# A nanobody against Daphnia peptidyl-tRNA hydrolase

The starting design was a 125-residue nanobody (VHH) that sat with all three CDRs against peptidyl-tRNA hydrolase from Daphnia, covering a loop near the end of the target chain and the helices beside it. Nothing was measured experimentally, so all structures and binding effects here are computational predictions.

Target sequence: MEWPCFNFAFGGFAFGFVVGFITPKLKSVIYNRVLVHLNQPTKMVVVVRNNLGMGKGKIASQCAHAAVECYKTGLKTDHKIVKIWLASGQPKVVVKVDTEEELLSIAAISTKKGLINCLIKDAGKTQLEPYTTTVLGIGPGKKQDIDLVTGHLKLL

Starting nanobody sequence: QVQLVESGGGSVQAGGSLRLSCAASGYTLSTYGAGWFRQAPGKEREGVAALFIGGELAYYADSVKGRFTVSLDNAKNTVYLQMNSLKPEDTALYYCAAKVRPSNGGWEPDSMDYWGQGTQVTVSA

This is the structural model for those sequences.
């Protein structure tokens, strides 16, 4: 008689499956609420090199590229800060510098302070010219840390 | 409450040197920006030099590059302006200014949160 053993095993399996399935989802919901409730302001800043004469569409596409690359980098290096930033509405600010030297200085300082940052180069240039550095994405990160590095820069 | 107190102004002959000091209380100058403006008679207030990012990035107006050096002493919460090779056109009332929040307005008068009273620098020919 094989059926009595099956009945005992079935009851235990069904309970364990339901608890296992619900608990991870509930844990995720609670985790996200706690992250937002900690009131940890986050942001991303995109620094545009204003001396290139880029049209509005090019600026927009380069800033979008920076946001994607910073997001991808953040998922690999600081998944927690990315989740807070996403839950907070992905706040972004666009600022400008006048020279490549200033852009690269801000990138170097960002790296020294452990901030996620990505330099974006325009791949649409000719084969004979090096890629032009157009924008720098910084973050996602704690608003306070990013403001220290970028808070002096003018808005685009 | 934030207060900025300048000192070190005075009269000097062309080619001379002066060192201005700006001591702050009620705020740590190492945060969003601190530095110097000047206003000559009949002219608008202009940026001279500043430190950003806790002193890791410096700005200088083109007219003073190579002659002026801005620096920060964190222990004394004091920003300095070393002025070398002074010219008569450097004659102005010099103001210390600070940013205590990220305004994203650059080193411009309208973006400053606090101002000192000013210290006179006079350079005679």
């Amino acid at each position: 008689m094989e059926w009595p053993c099956f009945n005992f095993a079935f009851g235990g399996f069904a309970f364990g499956f339901v608890v296992g399935f619900i608990t991870p989802k509930l844990k995720s919901v609670i985790y996200n609420r706690v992250l937002v409730h900690l009131n940890q302001p986050t942001k991303m800043v995109v620094v545009v090199r204003n001396n290139l004469g880029m049209g509005k569409g090019k600026i927009a596409s380069q800033c979008a590229h920076a946001a994607v690359e910073c997001y991808k980098t953040g998922l690999k290096t600081d998944h927690k800060i990315v989740k807070i930033w996403l839950a907070s509405g992905q706040p972004k600010v666009v600022v400008k510098v006048d020279t490549e030297e200033e852009l690269l200085s801000i990138a170097a300082i960002s790296t020294k302070k452990g901030l996620i940052n990505c330099l974006i180069k325009d791949a649409g240039k000719t084969q004979l010219e090096p890629y032009t550095t157009t924008v720098l994405g910084i973050g996602p990160g704690k608003k306070q840390d990013i403001d220290l590095v970028t808070g002096h820069l003018k808005l685009l | 409450q934030v207060q900025l107190v300048e000192s070190g102004g005075g009269s000097v002959q062309a080619g001379g040197s002066l060192r201005l000091s700006c001591a702050a209380s009620g705020y740590t100058l190492s945060t969003y920006g601190a530095g110097w403006f000047r206003q000559a008679p009949g002219k608008e207030r202009e940026g001279v030099a500043a430190l950003f990012i806790g002193g890791e990035l410096a700005y200088y107006a083109d007219s003073v590059k190579g002659r002026f050096t801005v620096s920060l002493d964190n222990a004394k919460n004091t920003v300095y302006l070393q002025m070398n090779s002074l010219k008569p056109e450097d004659t102005a009332l010099y103001y210390c200014a600070a940013k205590v929040r990220p305004s994203n307005g650059g080193w411009e008068p309208d973006s400053m949160d606090y101002w000192g009273q000013g210290t006179q620098v006079t350079v005679s020919a």

Numbering runs sequentially along each chain and follows no antibody scheme. The binder's CDR3 lay along the target loop from Gly151 to Leu155, where binder Asn104 and Gly106 hydrogen-bonded to the backbone and binder Glu108 paired with target Lys154. From CDR2, Phe52, Ile53 and Leu57 gathered around target His152, while Glu56 reached the target's helical Lys112 and Lys113. Tyr32 of CDR1 and Pro102 of CDR3 rested against target Asp147.

## CDR3 along the target loop

The first candidate, Asn104Ile, was predicted to bind far more weakly than the starting design, which remained the parent (the best design so far, on which each candidate was built). The asparagine side chain had hydrogen-bonded to the backbone of target Thr150 and Leu153, and its own backbone had bonded to target Gly151 and Leu155. With isoleucine, the complex could not be modelled with confidence. A branched hydrocarbon cannot make those side-chain bonds, so it probably left polar backbone groups without a partner.

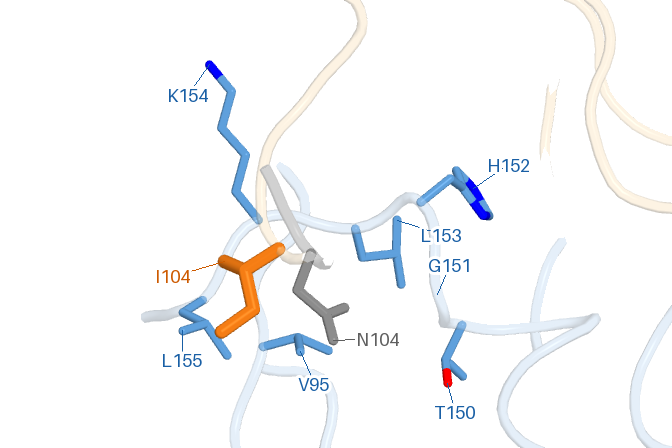
Asn104Ile is laid onto the parent's pose beside target Val95 and Thr150 to Leu155, with the old side chain gray, the new one orange and target residues blue. Here and below, any dashes link polar atoms that lie close in one sampled model; some don't hold up in repeat predictions, and the text doesn't count them.

Gly105Tyr, one position along, also made the modelled interaction much weaker. The glycine had only grazed target Leu153 and Lys154, and the tyrosine variant had no reliable placement. Glycine can matter without much contact, because it fits tight spaces and allows backbone angles that other residues resist. Either role could have been lost here.

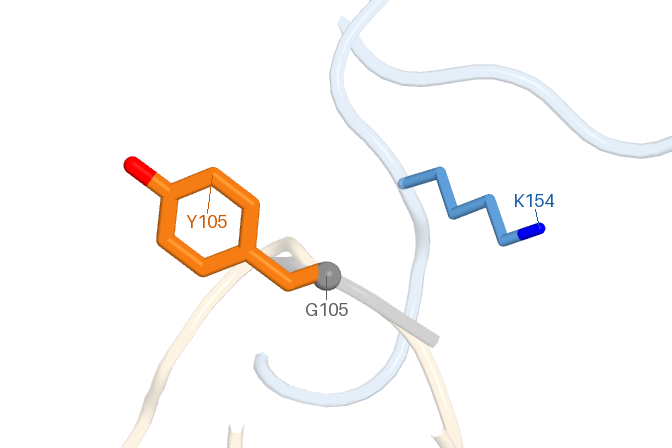
Gly105Tyr is shown with target Lys154.

## CDR1 and CDR2 at the helices and His152

In CDR1, Tyr32Leu underperformed the parent by a wide margin in silico. The tyrosine had lain against target Asp147, and no convincing binding mode emerged without it. Leucine is shorter and has neither a flat ring nor a hydroxyl, which may make it a poor neighbour for a charged spot on a helix.

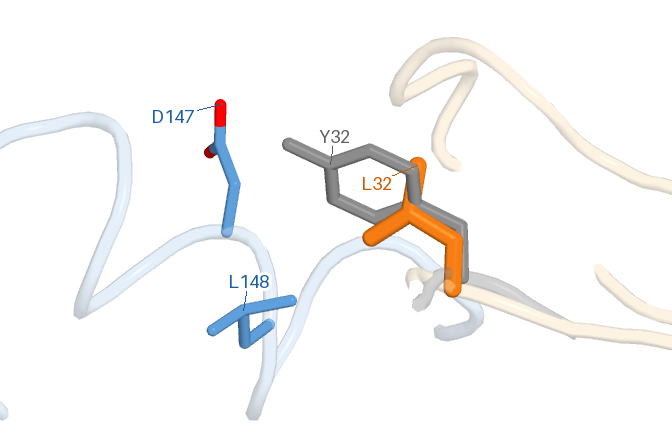
Tyr32Leu is shown with target Asp147 and Leu148.

The CDR2 substitution Glu56Asp was predicted to be harmful, though less severely than the earlier ones. Glutamate had formed salt bridges with target Lys112 and Lys113, whereas the aspartate variant's position on the target was uncertain. Since aspartate keeps the charge but is one methylene shorter, the likely problem was reach.

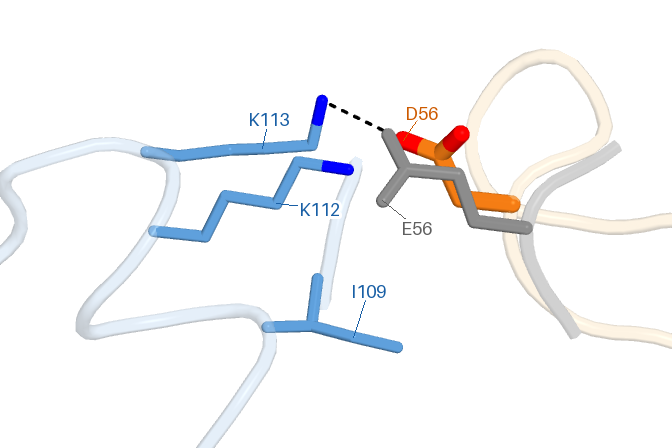
Glu56Asp is shown with target Ile109, Lys112 and Lys113.

With Phe52His, also in CDR2, predicted binding became far weaker. The phenylalanine had packed against target His152, and the variant gave no trustworthy pose to compare. Histidine is still aromatic, but it is smaller and more polar, which suggests that this site favored a hydrophobic ring. The starting design was still the parent.

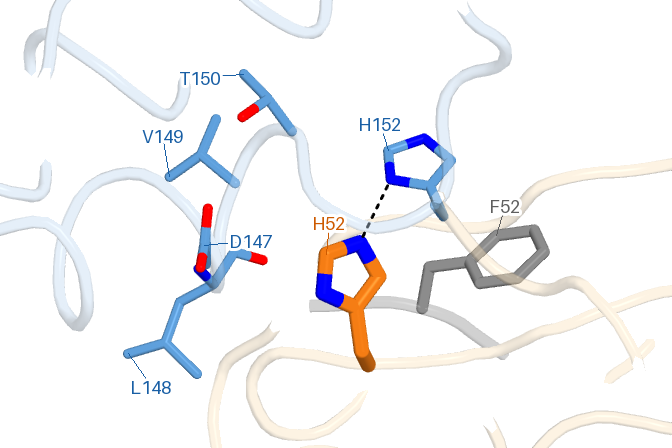
Phe52His is shown with target His152 and Asp147 to Thr150.

## CDR3 and the edge of the target's strands

Asn104His+Glu108Asp was predicted to bind more tightly and became the new parent. His104 kept the asparagine's hydrogen bonds to the backbone of target Thr150, Gly151, Leu153 and Leu155, and added packing against Val95 on a target strand. Asp108 held the salt bridge to target Lys154, although it lost the glutamate's packing there. Binder Ser103 also gained a backbone hydrogen bond with target Gly151.

Histidine can donate hydrogen bonds as asparagine does while offering a broader surface, so it plausibly suited the site. However, neither substitution was tried alone, and the gain belongs to the pair.

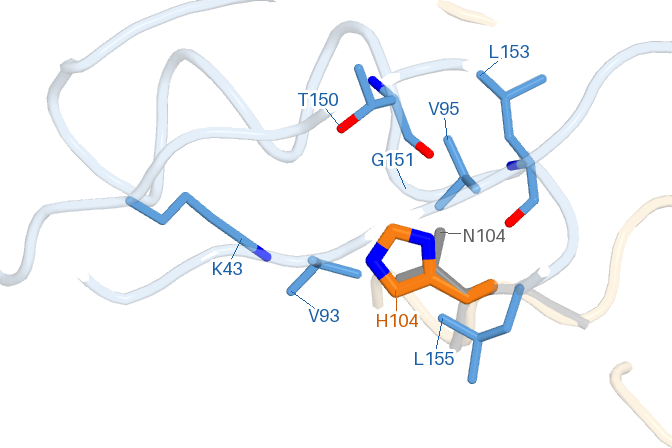
Asn104His is shown among target Lys43, Val93, Val95, Thr150, Gly151, Leu153 and Leu155.

On this new parent, Gly105Val sharply weakened the modelled interaction. The glycine had made only glancing contact with target His152, Leu153 and Lys154, yet the valine variant could not be placed reliably. Both a large aromatic and a small branched side chain had now fared badly here, strengthening the inference that CDR3 needed glycine's flexibility or its lack of bulk.

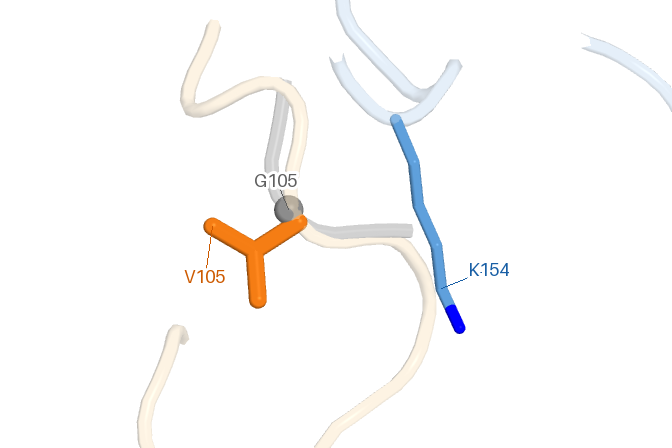
Gly105Val is shown with target Lys154.

Lys99Arg, at the base of CDR3, outperformed the parent in silico and was carried forward. The lysine had made no consistent contact with the target, while the arginine just reached target His152. Its longer side chain ends in a flat guanidinium group that can lie against a ring. So light a touch hardly explains the gain alone, and an effect on the shape of CDR3 is also possible.

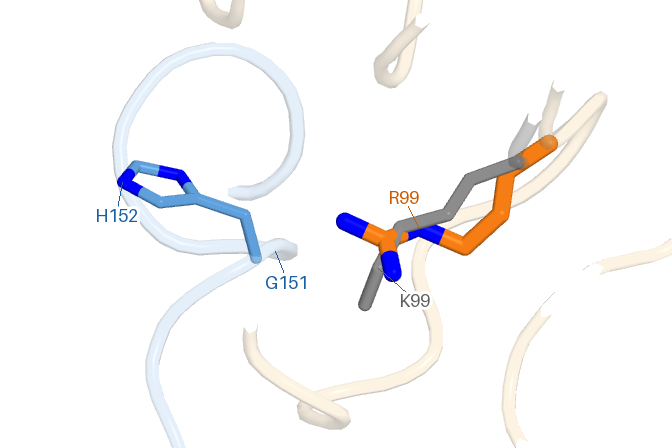
Lys99Arg is shown with target Gly151 and His152.

## CDR2 and CDR3 where the target helix meets the loop

Leu57Ser+His104Glu was predicted to be very harmful. In the parent, Leu57 had leaned on target His152, and His104 had bonded to the backbone of target Thr150 and Leu153 while packing against Gly151 and Leu155. No dependable complex was obtained for the variant. Serine would remove hydrophobic cover, and a charged glutamate cannot donate hydrogen bonds to backbone carbonyls. Either change, or both, could have been responsible.

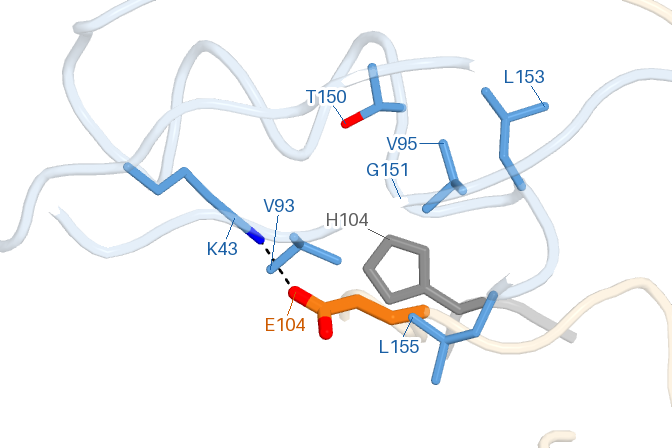
His104Glu is shown among target Lys43, Val93, Val95, Thr150, Gly151, Leu153 and Leu155.

The next candidate, Pro102His in CDR3, fell far below the parent in silico. Proline had fitted against target Asp147 and Gly151, and the histidine variant lacked a well-defined pose. Proline is compact and restricts the backbone, so replacing it may have loosened the loop, crowded the end of the target helix, or both.

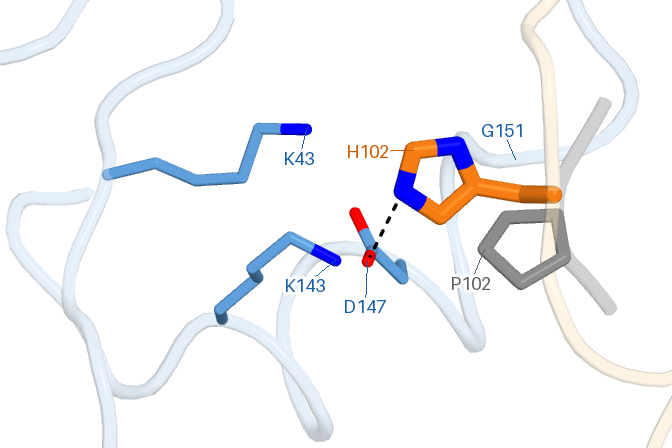
Pro102His is shown with target Lys43, Lys143, Asp147 and Gly151.

For Ile53Tyr+His104Tyr, the prediction was again much weaker binding. Binder Ile53 had nestled against target Ile109, Val149 and His152, while His104 had held the target loop's backbone. The variant's arrangement was too uncertain to read contacts from. Tyrosine is larger than either residue and could have overfilled either site, but this candidate cannot separate the two effects.

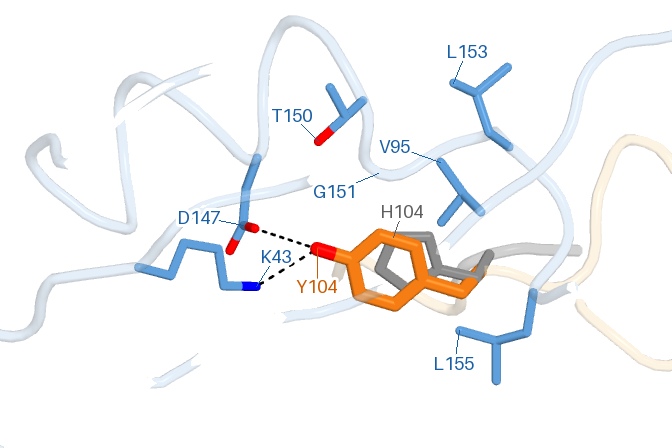
His104Tyr is shown among target Lys43, Val95, Asp147, Thr150, Gly151, Leu153 and Leu155.

## The CDR3 stretch leading to target Gly151

Arg101Ser was predicted to be harmless, leaving binding about the same, and the parent kept its arginine. Neither residue made a lasting contact with the target, which probably explains why such a large change in size and charge was tolerated. Elsewhere, binder Leu57 picked up packing against target Ile109, with no evident net benefit.

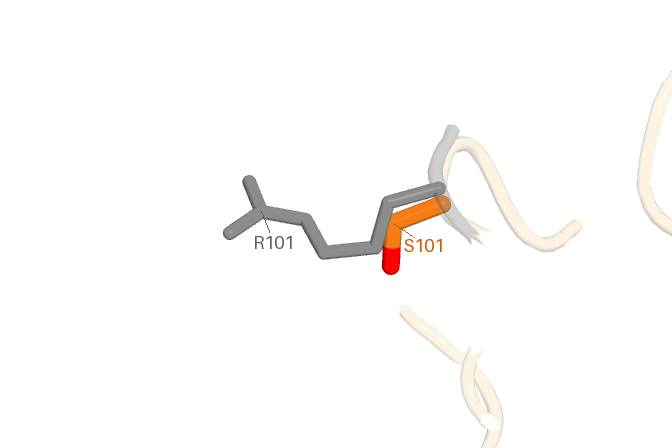
Arg101Ser is shown with no target residue near enough to be drawn.

With Ser103Asn, the modelled interaction got stronger, and this candidate became the parent. Serine and asparagine made the same backbone-to-backbone hydrogen bond with target Gly151, so the contacts do not explain the improvement. Asparagine is common in turns and may have steadied the local shape of CDR3.

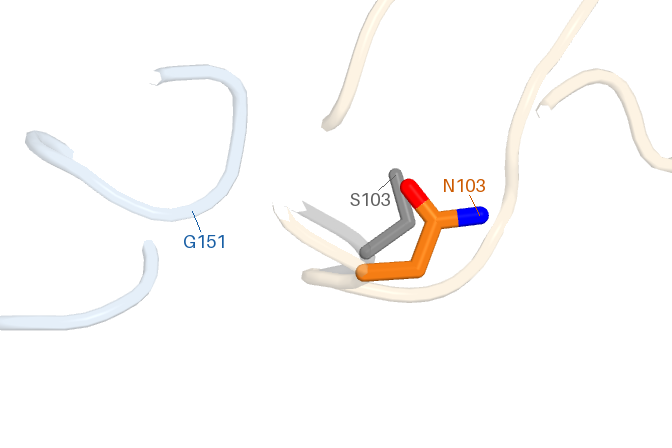
Ser103Asn is shown with target Gly151.

## The faces of the target helices

Ile53Arg, in CDR2, was predicted to bind far more weakly than the parent. Isoleucine had occupied the largely hydrophobic patch formed by target Ile109, Val149 and His152, and the arginine variant found no credible fit. A long, charged side chain would be costly to bury there, and it may simply have been too big.

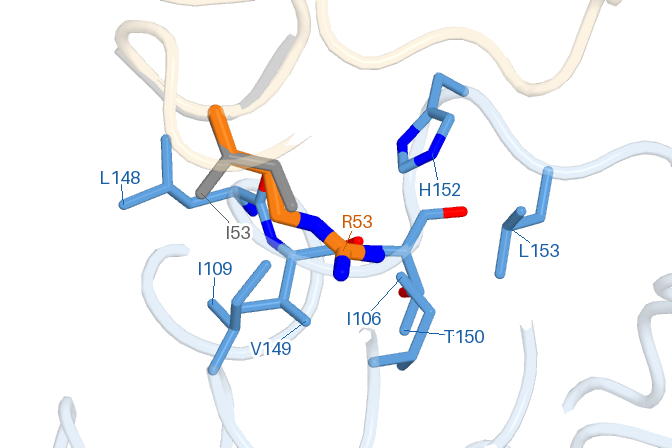
Ile53Arg is laid onto the parent's pose among target residues including Ile106, Ile109, Leu148, Val149 and His152.

Back in CDR3, Pro102Arg heavily underperformed in silico and was not kept. The proline had sat against target Asp147 and Gly151, and the variant could not be positioned with confidence. Arginine could in principle pair with that aspartate, but no benefit appeared. Together with the histidine result, this suggests that proline's shape mattered more than a complementary charge.

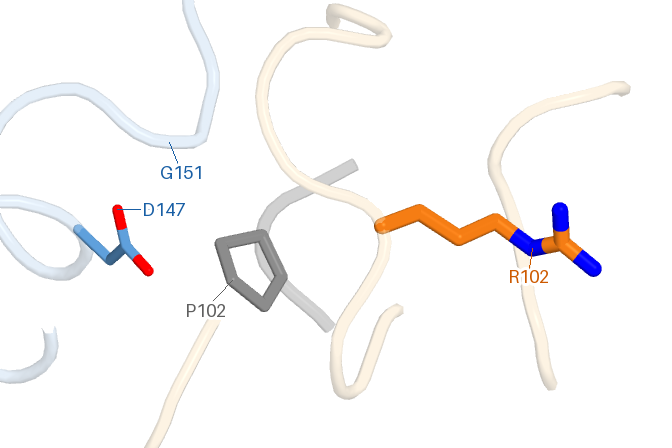
Pro102Arg is shown with target Asp147 and Gly151.

## The interface as a whole

The best design overall was Lys99Arg+Ser103Asn+Asn104His+Glu108Asp, which was predicted to bind far more tightly than the starting nanobody. Its confidently modelled interface kept the original site, with binder Arg99 now packed against target His152 and binder Leu57 against both Ile109 and His152 of the target.

Final nanobody sequence: QVQLVESGGGSVQAGGSLRLSCAASGYTLSTYGAGWFRQAPGKEREGVAALFIGGELAYYADSVKGRFTVSLDNAKNTVYLQMNSLKPEDTALYYCAARVRPNHGGWDPDSMDYWGQGTQVTVSA

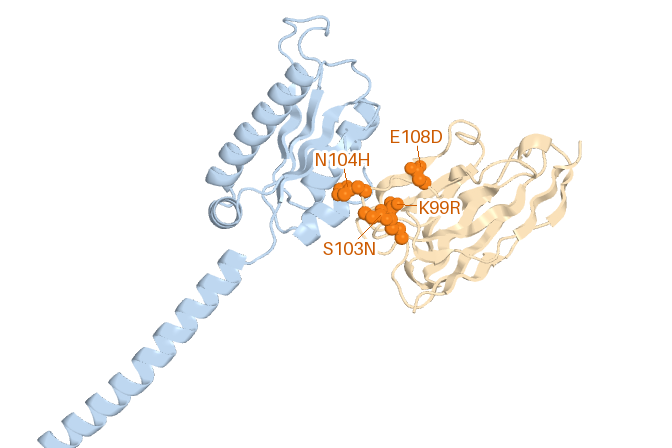
The whole final complex is shown with the target pale blue, the binder pale orange and the side chains that differ from the start as orange spheres.

Against this target, the predictions favored a CDR3 that followed the backbone from target Thr150 to Leu155, hydrogen-bonding through binder positions 103, 104 and 106. That meant a compact hydrogen-bond donor at 104 (histidine in the best design), supported by Pro102, Asn103 and Gly105. Around target His152 and the neighbouring helices, they favored hydrophobic binder residues, namely Phe52, Ile53 and probably Leu57, with Arg99 alongside and Tyr32 against target Asp147. The target's lysines were best met by acids on the binder: glutamate at 56, and aspartate at 108, although that was only tried together with His104.

The changes to avoid in the binder, by the same predictions, were adding bulk at 102 or 105, putting a purely hydrophobic side chain at 104, bringing polarity or charge to 52 or 53, giving up the ring at 32 and shortening the acid at 56.